# Editing a minibinder against an Algoriphagus lipocalin-like protein

The site on this lipocalin-like domain-containing protein from Algoriphagus posed a problem of mixed chemistry. Its strands and loops put charged side chains beside aromatic rings and exposed backbone, so a binder had to cover nonpolar surface while replacing the water that polar groups would lose.

Target sequence: MKTVLLTFLFFLCYTLTFGQKLLGNWEWIENTEERSFRVTLFQDQDKSSSKSLIKGIHCGEYYNRGRVDCASTTSMILKPGELPNSWTGSINSNFSGETSKIRVTYIPDKDQLSWEIINPSGQFYFPHDAILKRENSL

Starting minibinder, 85 residues: SIAELAEEGEEAFDYFKANGPKKFDDPELEELARKIAKEIQQPGALEKIKERVAKYPKGSKKRNILKDFVYDLAKLPGVKINLSQ

Backbone model:
Amino acid sequence: MKTVLLTFLFFLCYTLTFGQKLLGNWEWIENTEERSFRVTLFQDQDKSSSKSLIKGIHCGEYYNRGRVDCASTTSMILKPGELPNSWTGSINSNFSGETSKIRVTYIPDKDQLSWEIINPSGQFYFPHDAILKRENSL
Amino acid sequence: SIAELAEEGEEAFDYFKANGPKKFDDPELEELARKIAKEIQQPGALEKIKERVAKYPKGSKKRNILKDFVYDLAKLPGVKINLSQ
């Protein structure tokens, strides 16, 4: 009984901490003046039923800011995916208003995210795929 | 015809290059984009496009420039390429 309960609690804690590692500010490792992309991932503190649900706000700036696709409110929703360290969900473009399906995978050994659009829709100005690193705080 | 599709694809490439805020600054990347534009409506185009895009690493700027161009081409009238994965 204690061993089974402890194993279940460990598994439950393990799954919760996967989402915690996604939280924060992320930027494309290939950011340039010509193209940039960043995301902020967070969880609502007011809803316990949404602990596995990750929300985000994105900003893509293409062609030296000649095309701007940035959200001021929640534009991304992520749920646990089928693969380990994988999350799937959606991003809504502030340019077109269209929603694309995305996958985000956490890369533990580098503390990075693998970003990919798996079902693009409408016009948008953010990458089809990217490797994201934590945004420098300094 | 195939020749017409190739001609239309090349005109589409020139149009997007001339009228977009984007500039190709890599001759190899530009050559690949021209090849994709010529081939976009040929049989097996999707598989060839995937192969050419895979030349560049996942998450790289060059890969994204090609994917953006392919996505723009897929929106042209008469182009029937399903880009969903």

None of these binders was made or tested, and all structures and outcomes are computed predictions. Each mutant was built from and compared with the baseline, meaning the best design up to that point. Residues belong to the binder unless labelled as the target's.

## N64Q and D72Q

In helix 4, N64 lay against target W28 and P127 and hydrogen-bonded to the backbone of target H128 and D129. D72 grazed target Q123. After both edits, the predicted affinity was lower, and they were dropped.

Q64 kept those contacts and added a hydrogen bond to target Y62, while Q72 bonded to target Q123. However, G59 lost its backbone bond to target W28, and K23 approached the like-charged target R35. Those shifts may have outweighed the gains.

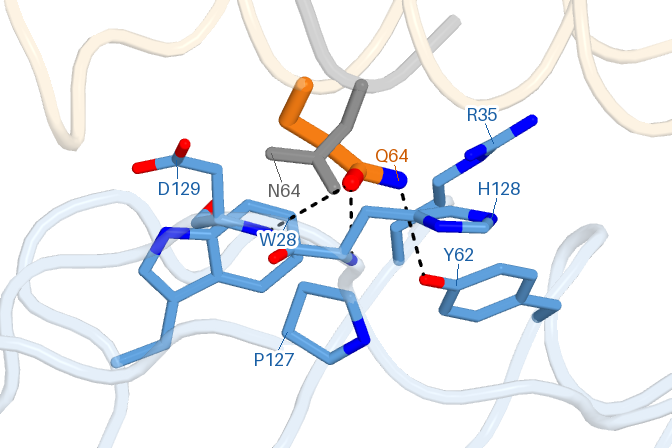
N64Q, with the old side chain gray, the new one orange, and target residues including W28, Y62, H128 and D129 blue. Here and below, any dashes link polar atoms that lie close in one sampled model; the text follows the consensus of the predictions, so the two can differ.

## K58E

Loop residue K58 hydrogen-bonded to target S114, formed a salt bridge with target E116 and rested on target D129. The K58E substitution sharply reduced the predicted affinity and was rejected. E58 found no stable partner and the binder shifted, probably because the new carboxylate was repelled by those acidic residues.

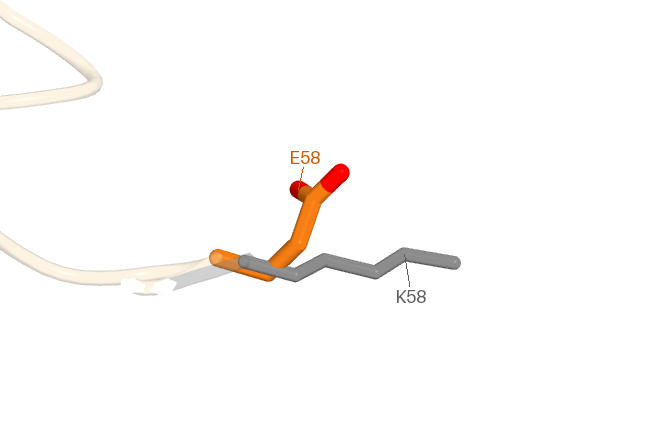
K58E, with the old binder overlaid on the new pose and no target residue close enough to draw.

## K61L and K67R

In helix 4, K61 formed a salt bridge with target E34, while K67 paired with target D129 and leaned on target H128. Following these edits, the binder was predicted to bind more tightly and became the baseline.

L61 packed against target R35 and made a backbone hydrogen bond to target E30, and R67 kept the lysine's contacts. Leucine may have been a better neighbour for the target arginine than another positive charge, although neither edit was tried alone.

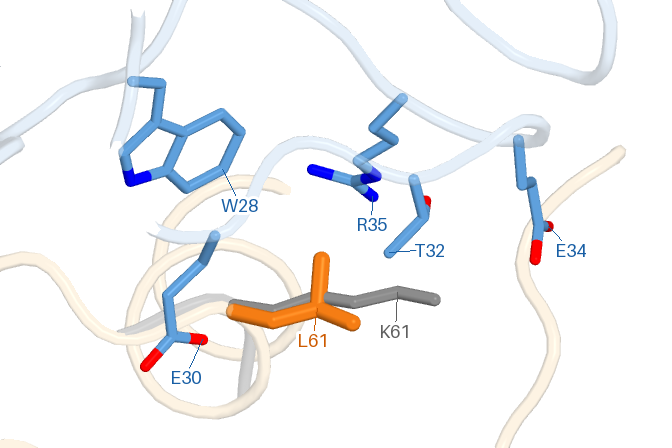
K61L beside target W28, E30, T32, E34 and R35.

## D68W

D68, in helix 4, formed a salt bridge with target R35 and a hydrogen bond with target H128. Once D68W was introduced, the modelled interaction stayed about as strong, so the baseline stood. W68 settled against target Y62, Y63 and H128, suggesting that aromatic packing roughly paid for the lost polar contacts.

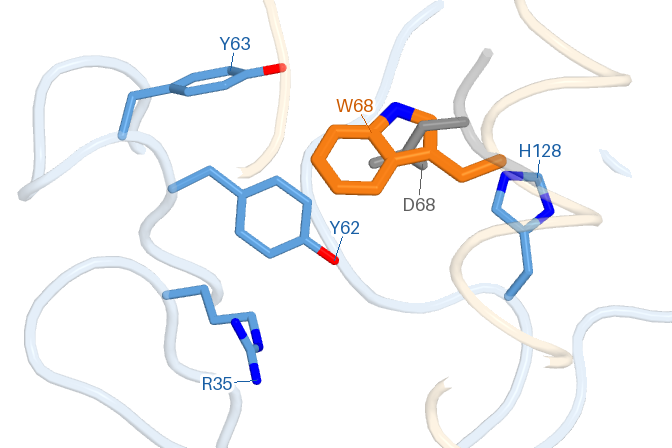
D68W among target R35, Y62, Y63 and H128.

## R63L and D68S

R63, also in helix 4, formed a salt bridge with target D129, while D68 engaged target R35 and H128. After these edits, the predicted affinity was far lower, and neither was kept. The binder could not be placed reliably. Since D68 had tolerated tryptophan, losing R63 was a plausible cause, but serine also lacked tryptophan's compensating bulk.

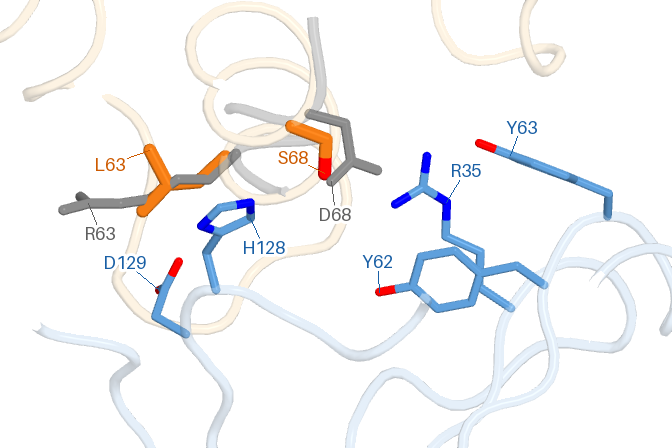
R63L and D68S with target R35, Y62, Y63, H128 and D129.

## R63Q and Q85A

R63 paired with target D129, and the terminal Q85 touched target I118 and bonded to it backbone to backbone. These substitutions reduced the computed affinity and were discarded.

Neither new residue held a contact, and K58, G59 and S84 lost hydrogen bonds. Both regions apparently loosened, but the blame could not be divided between the edits.

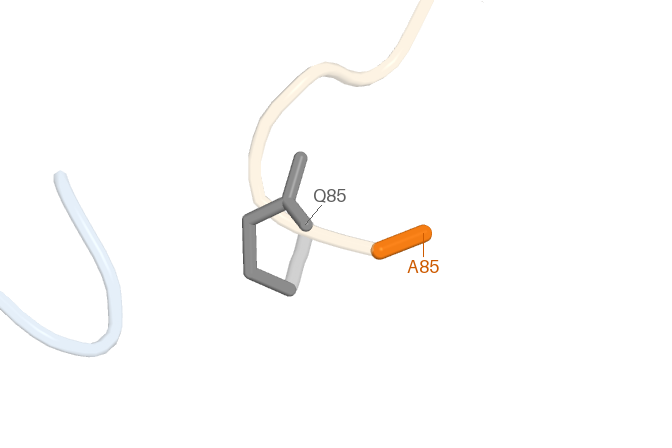
Q85A, with the old binder laid onto the new pose and no target residue within drawing range.

## S60N

Loop residue S60 only brushed target W28, E30 and D129. Following S60N, the binder was expected to bind much less tightly, so serine stayed. N60 made no lasting contact, and the binder sat differently. Serine's faint contacts did not explain so large a loss, though it may have shaped the turn into helix 4.

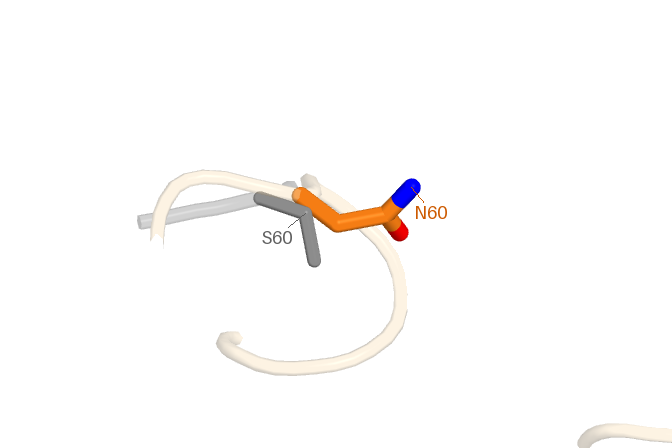
S60N, with the old binder superimposed on the new pose and no target residue near enough to show.

## P21V

P21, in another loop, rested against target Y63. Once P21V was introduced, the predicted interaction persisted at about the same strength, and the baseline was unchanged. V21 only skimmed that tyrosine, suggesting that close packing there mattered little.

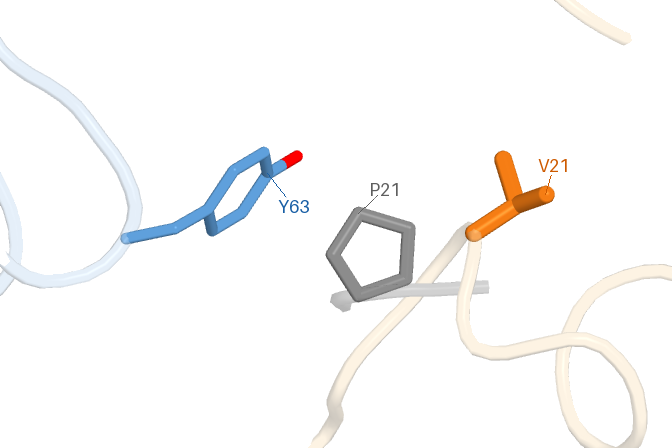
P21V beside target Y63.

## I65G

I65, in helix 4, lay against target R35. After I65G, the computed affinity was lower, and isoleucine was retained. G65 hardly reached the arginine, and L61 lost its backbone bond to target E30. Lost packing or glycine's tendency to destabilize helices could have been responsible.

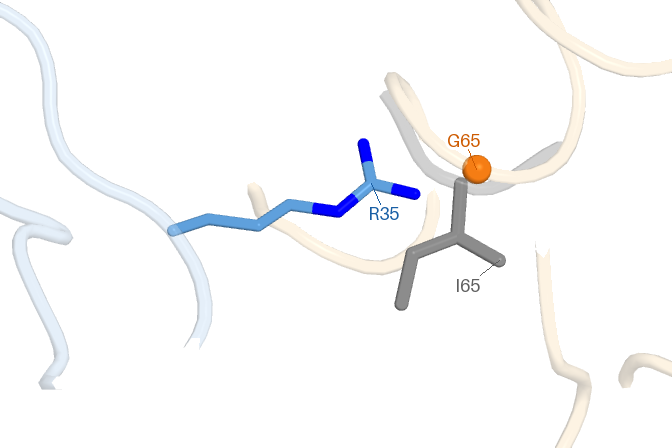
I65G beside target R35.

## K58I and R63Q

K58 contacted target S114, E116 and D129, and R63 paired with that same aspartate. These substitutions greatly reduced the predicted affinity and were dropped. Neither replacement engaged the target steadily, and the pose changed. Removing both positive charges probably left the acidic patch without a suitable partner.

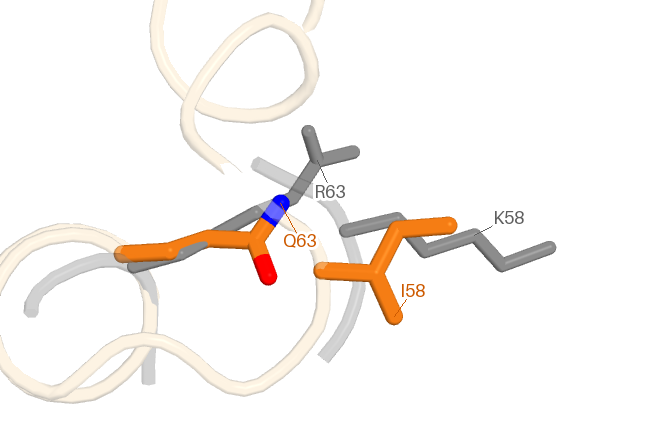
K58I and R63Q, with the old binder overlaid on the new pose and no target residue in range.

## P21T

P21 sat against target Y63. Following P21T, the binder was predicted to bind about as tightly as the baseline, which stayed in place. T21 made a backbone hydrogen bond to the tyrosine, apparently an even trade for proline's packing.

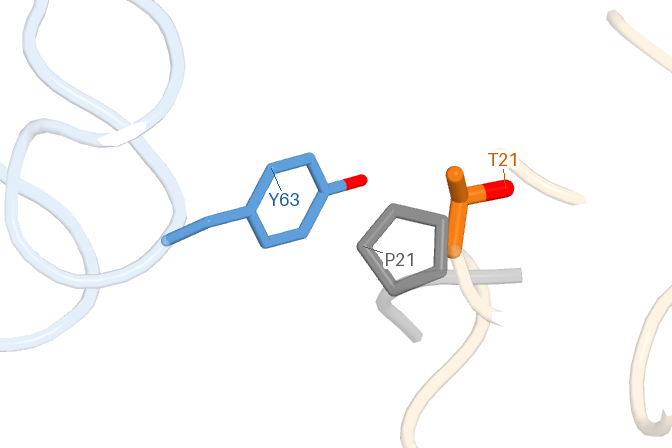
P21T beside target Y63.

## I65E and R67K

I65 touched target R35, and R67 engaged target H128 and D129. Once both edits were introduced, the modelled interaction was essentially unaltered, and neither was carried forward.

K67 kept the arginine's contacts, while E65 only grazed target R35. Losing that packing was tolerated here, which suggested that glycine had hurt mainly through helix flexibility.

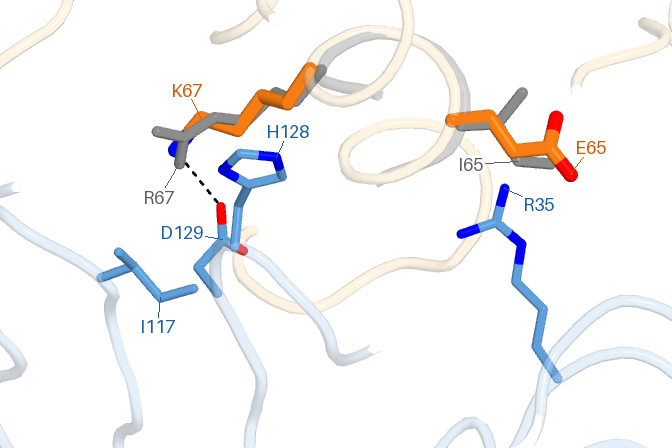
I65E and R67K with target R35, I117, H128 and D129.

## K58F

K58 bonded to target S114, paired with target E116 and lay against target D129. After K58F, the predicted affinity was higher, and this mutant became the baseline.

F58 spread across target S114, E116, D129 and I131, and R63 added packing against target D129. The broad ring apparently covered these strands well enough to outweigh the lost salt bridge. Isoleucine had not done so, perhaps because of its shape or because it came with R63Q.

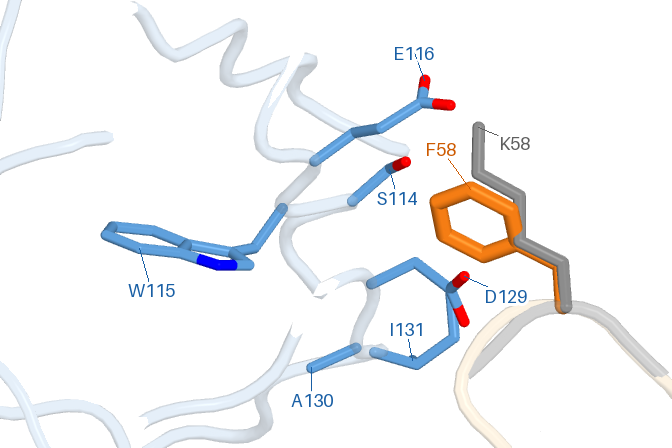
K58F with target residues including S114, E116, D129 and I131.

## R63T and R67S

Both arginines formed salt bridges with target D129, and R67 also leaned on target H128. These substitutions severely reduced the computed affinity and were rejected. Neither new residue kept a contact, and the binder moved. Short, neutral side chains probably lacked the reach and charge to hold the aspartate.

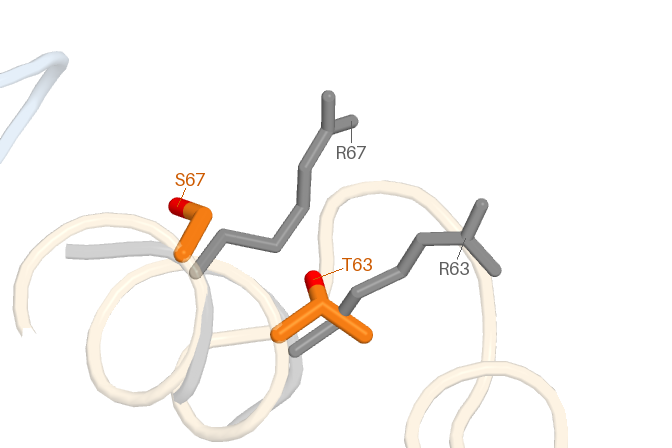
R63T and R67S, with the old binder laid onto the new pose and no target residue close enough to show.

## P77L

P77, in helix 4, had no stable contact with the target. Following P77L, the binder was predicted to bind more tightly and became the baseline.

L77 did not engage the target either. S84 gained packing against target I118 and a bond to the backbone of target I117. Meanwhile, K22 eased away from target Y63, and Y71 lost its bonds to the backbone of target S121 and G122. The benefit was presumably indirect, perhaps because removing proline let the tail settle differently.

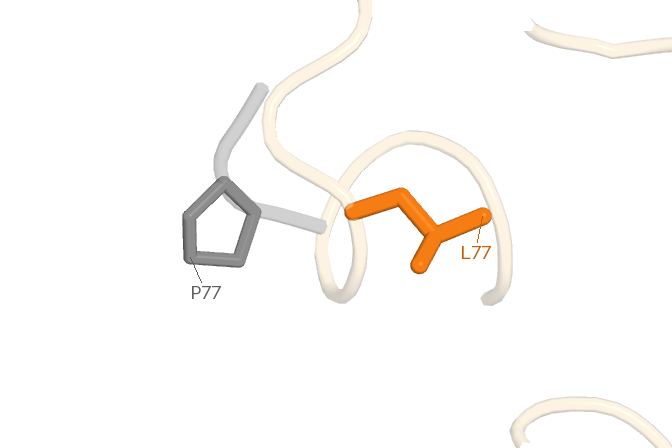
P77L, with the old binder superimposed on the new pose and no target residue within drawing range.

## G59Y

Loop residue G59 hydrogen-bonded through its backbone to target W28 and D129. Once G59Y was introduced, the predicted interaction weakened drastically, so glycine stayed. No reliable binding arrangement emerged. The loop probably needed glycine's small size or backbone freedom to approach so closely.

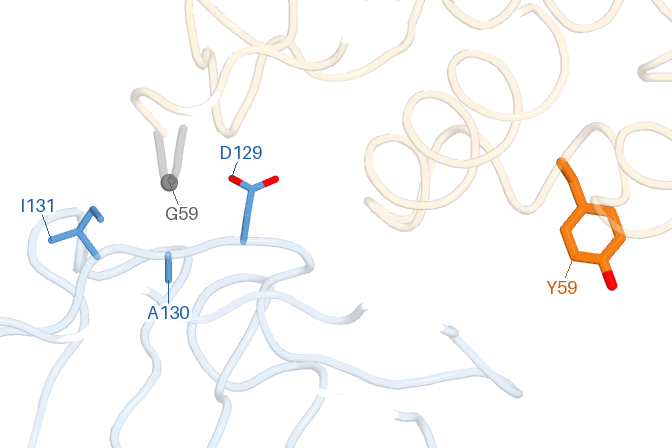
G59Y, with the mutant laid onto the earlier design's pose beside target D129, A130 and I131.

## K22R

Loop residue K22 made only glancing contact with target Y63. After K22R, the predicted affinity was lower, and the edit was dropped. R22 brushed target Y63, Q123 and Y125, while P21 lost its packing against target Y63. P21V had weakened that packing without penalty, so the contacts did not clearly explain the loss.

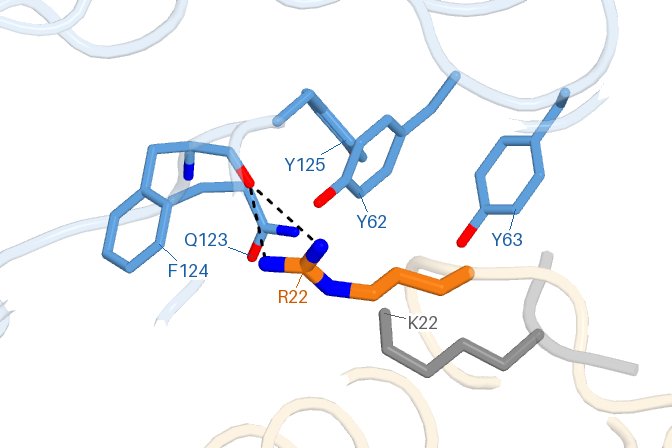
K22R, with the old binder overlaid on the new pose near target Y62, Y63, Q123, F124 and Y125.

## The design carrying K58F, K61L, K67R and P77L

The best design combined these edits. It was predicted to bind far better than the starting binder, with a confidently modelled interface.

Final sequence: SIAELAEEGEEAFDYFKANGPKKFDDPELEELARKIAKEIQQPGALEKIKERVAKYPFGSLKRNILRDFVYDLAKLLGVKINLSQ

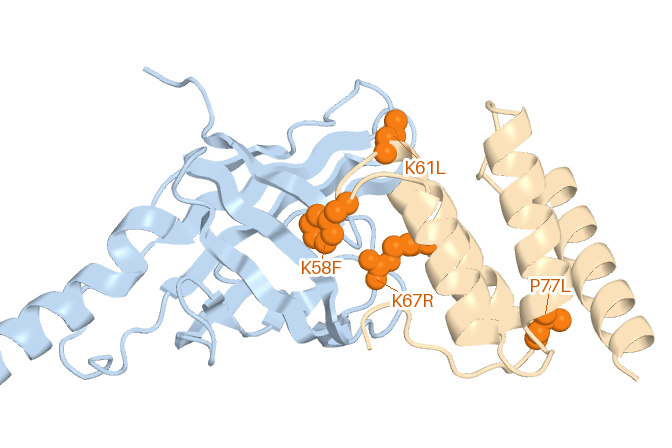
The final complex, with the target pale blue, the binder pale orange and side chains that differ from the start as orange spheres.

## What this target wants from a binder

The predictions favored an interface built around target D129, carried by binder helix 4 and the loop before it. That meant long, positive side chains at 63 and 67, asparagine at 64 to bond with the target backbone, and glycine and serine at 59 and 60. Around this polar centre, they favored phenylalanine at 58 reaching target I131, leucine at 61 (introduced with K67R) against target R35, and leucine over proline at 77. Y71 lay against target P120 and H128, and N82 and S84 held the strand around target I118, though none of these binder positions was varied.

Position 21 tolerated valine or threonine, and position 68 accepted aspartate or tryptophan. The predictions argued against an acid at 58, bulk at 59, asparagine at 60, glycine at 65, arginine at 22, and combinations of edits that removed the positive charge at 63.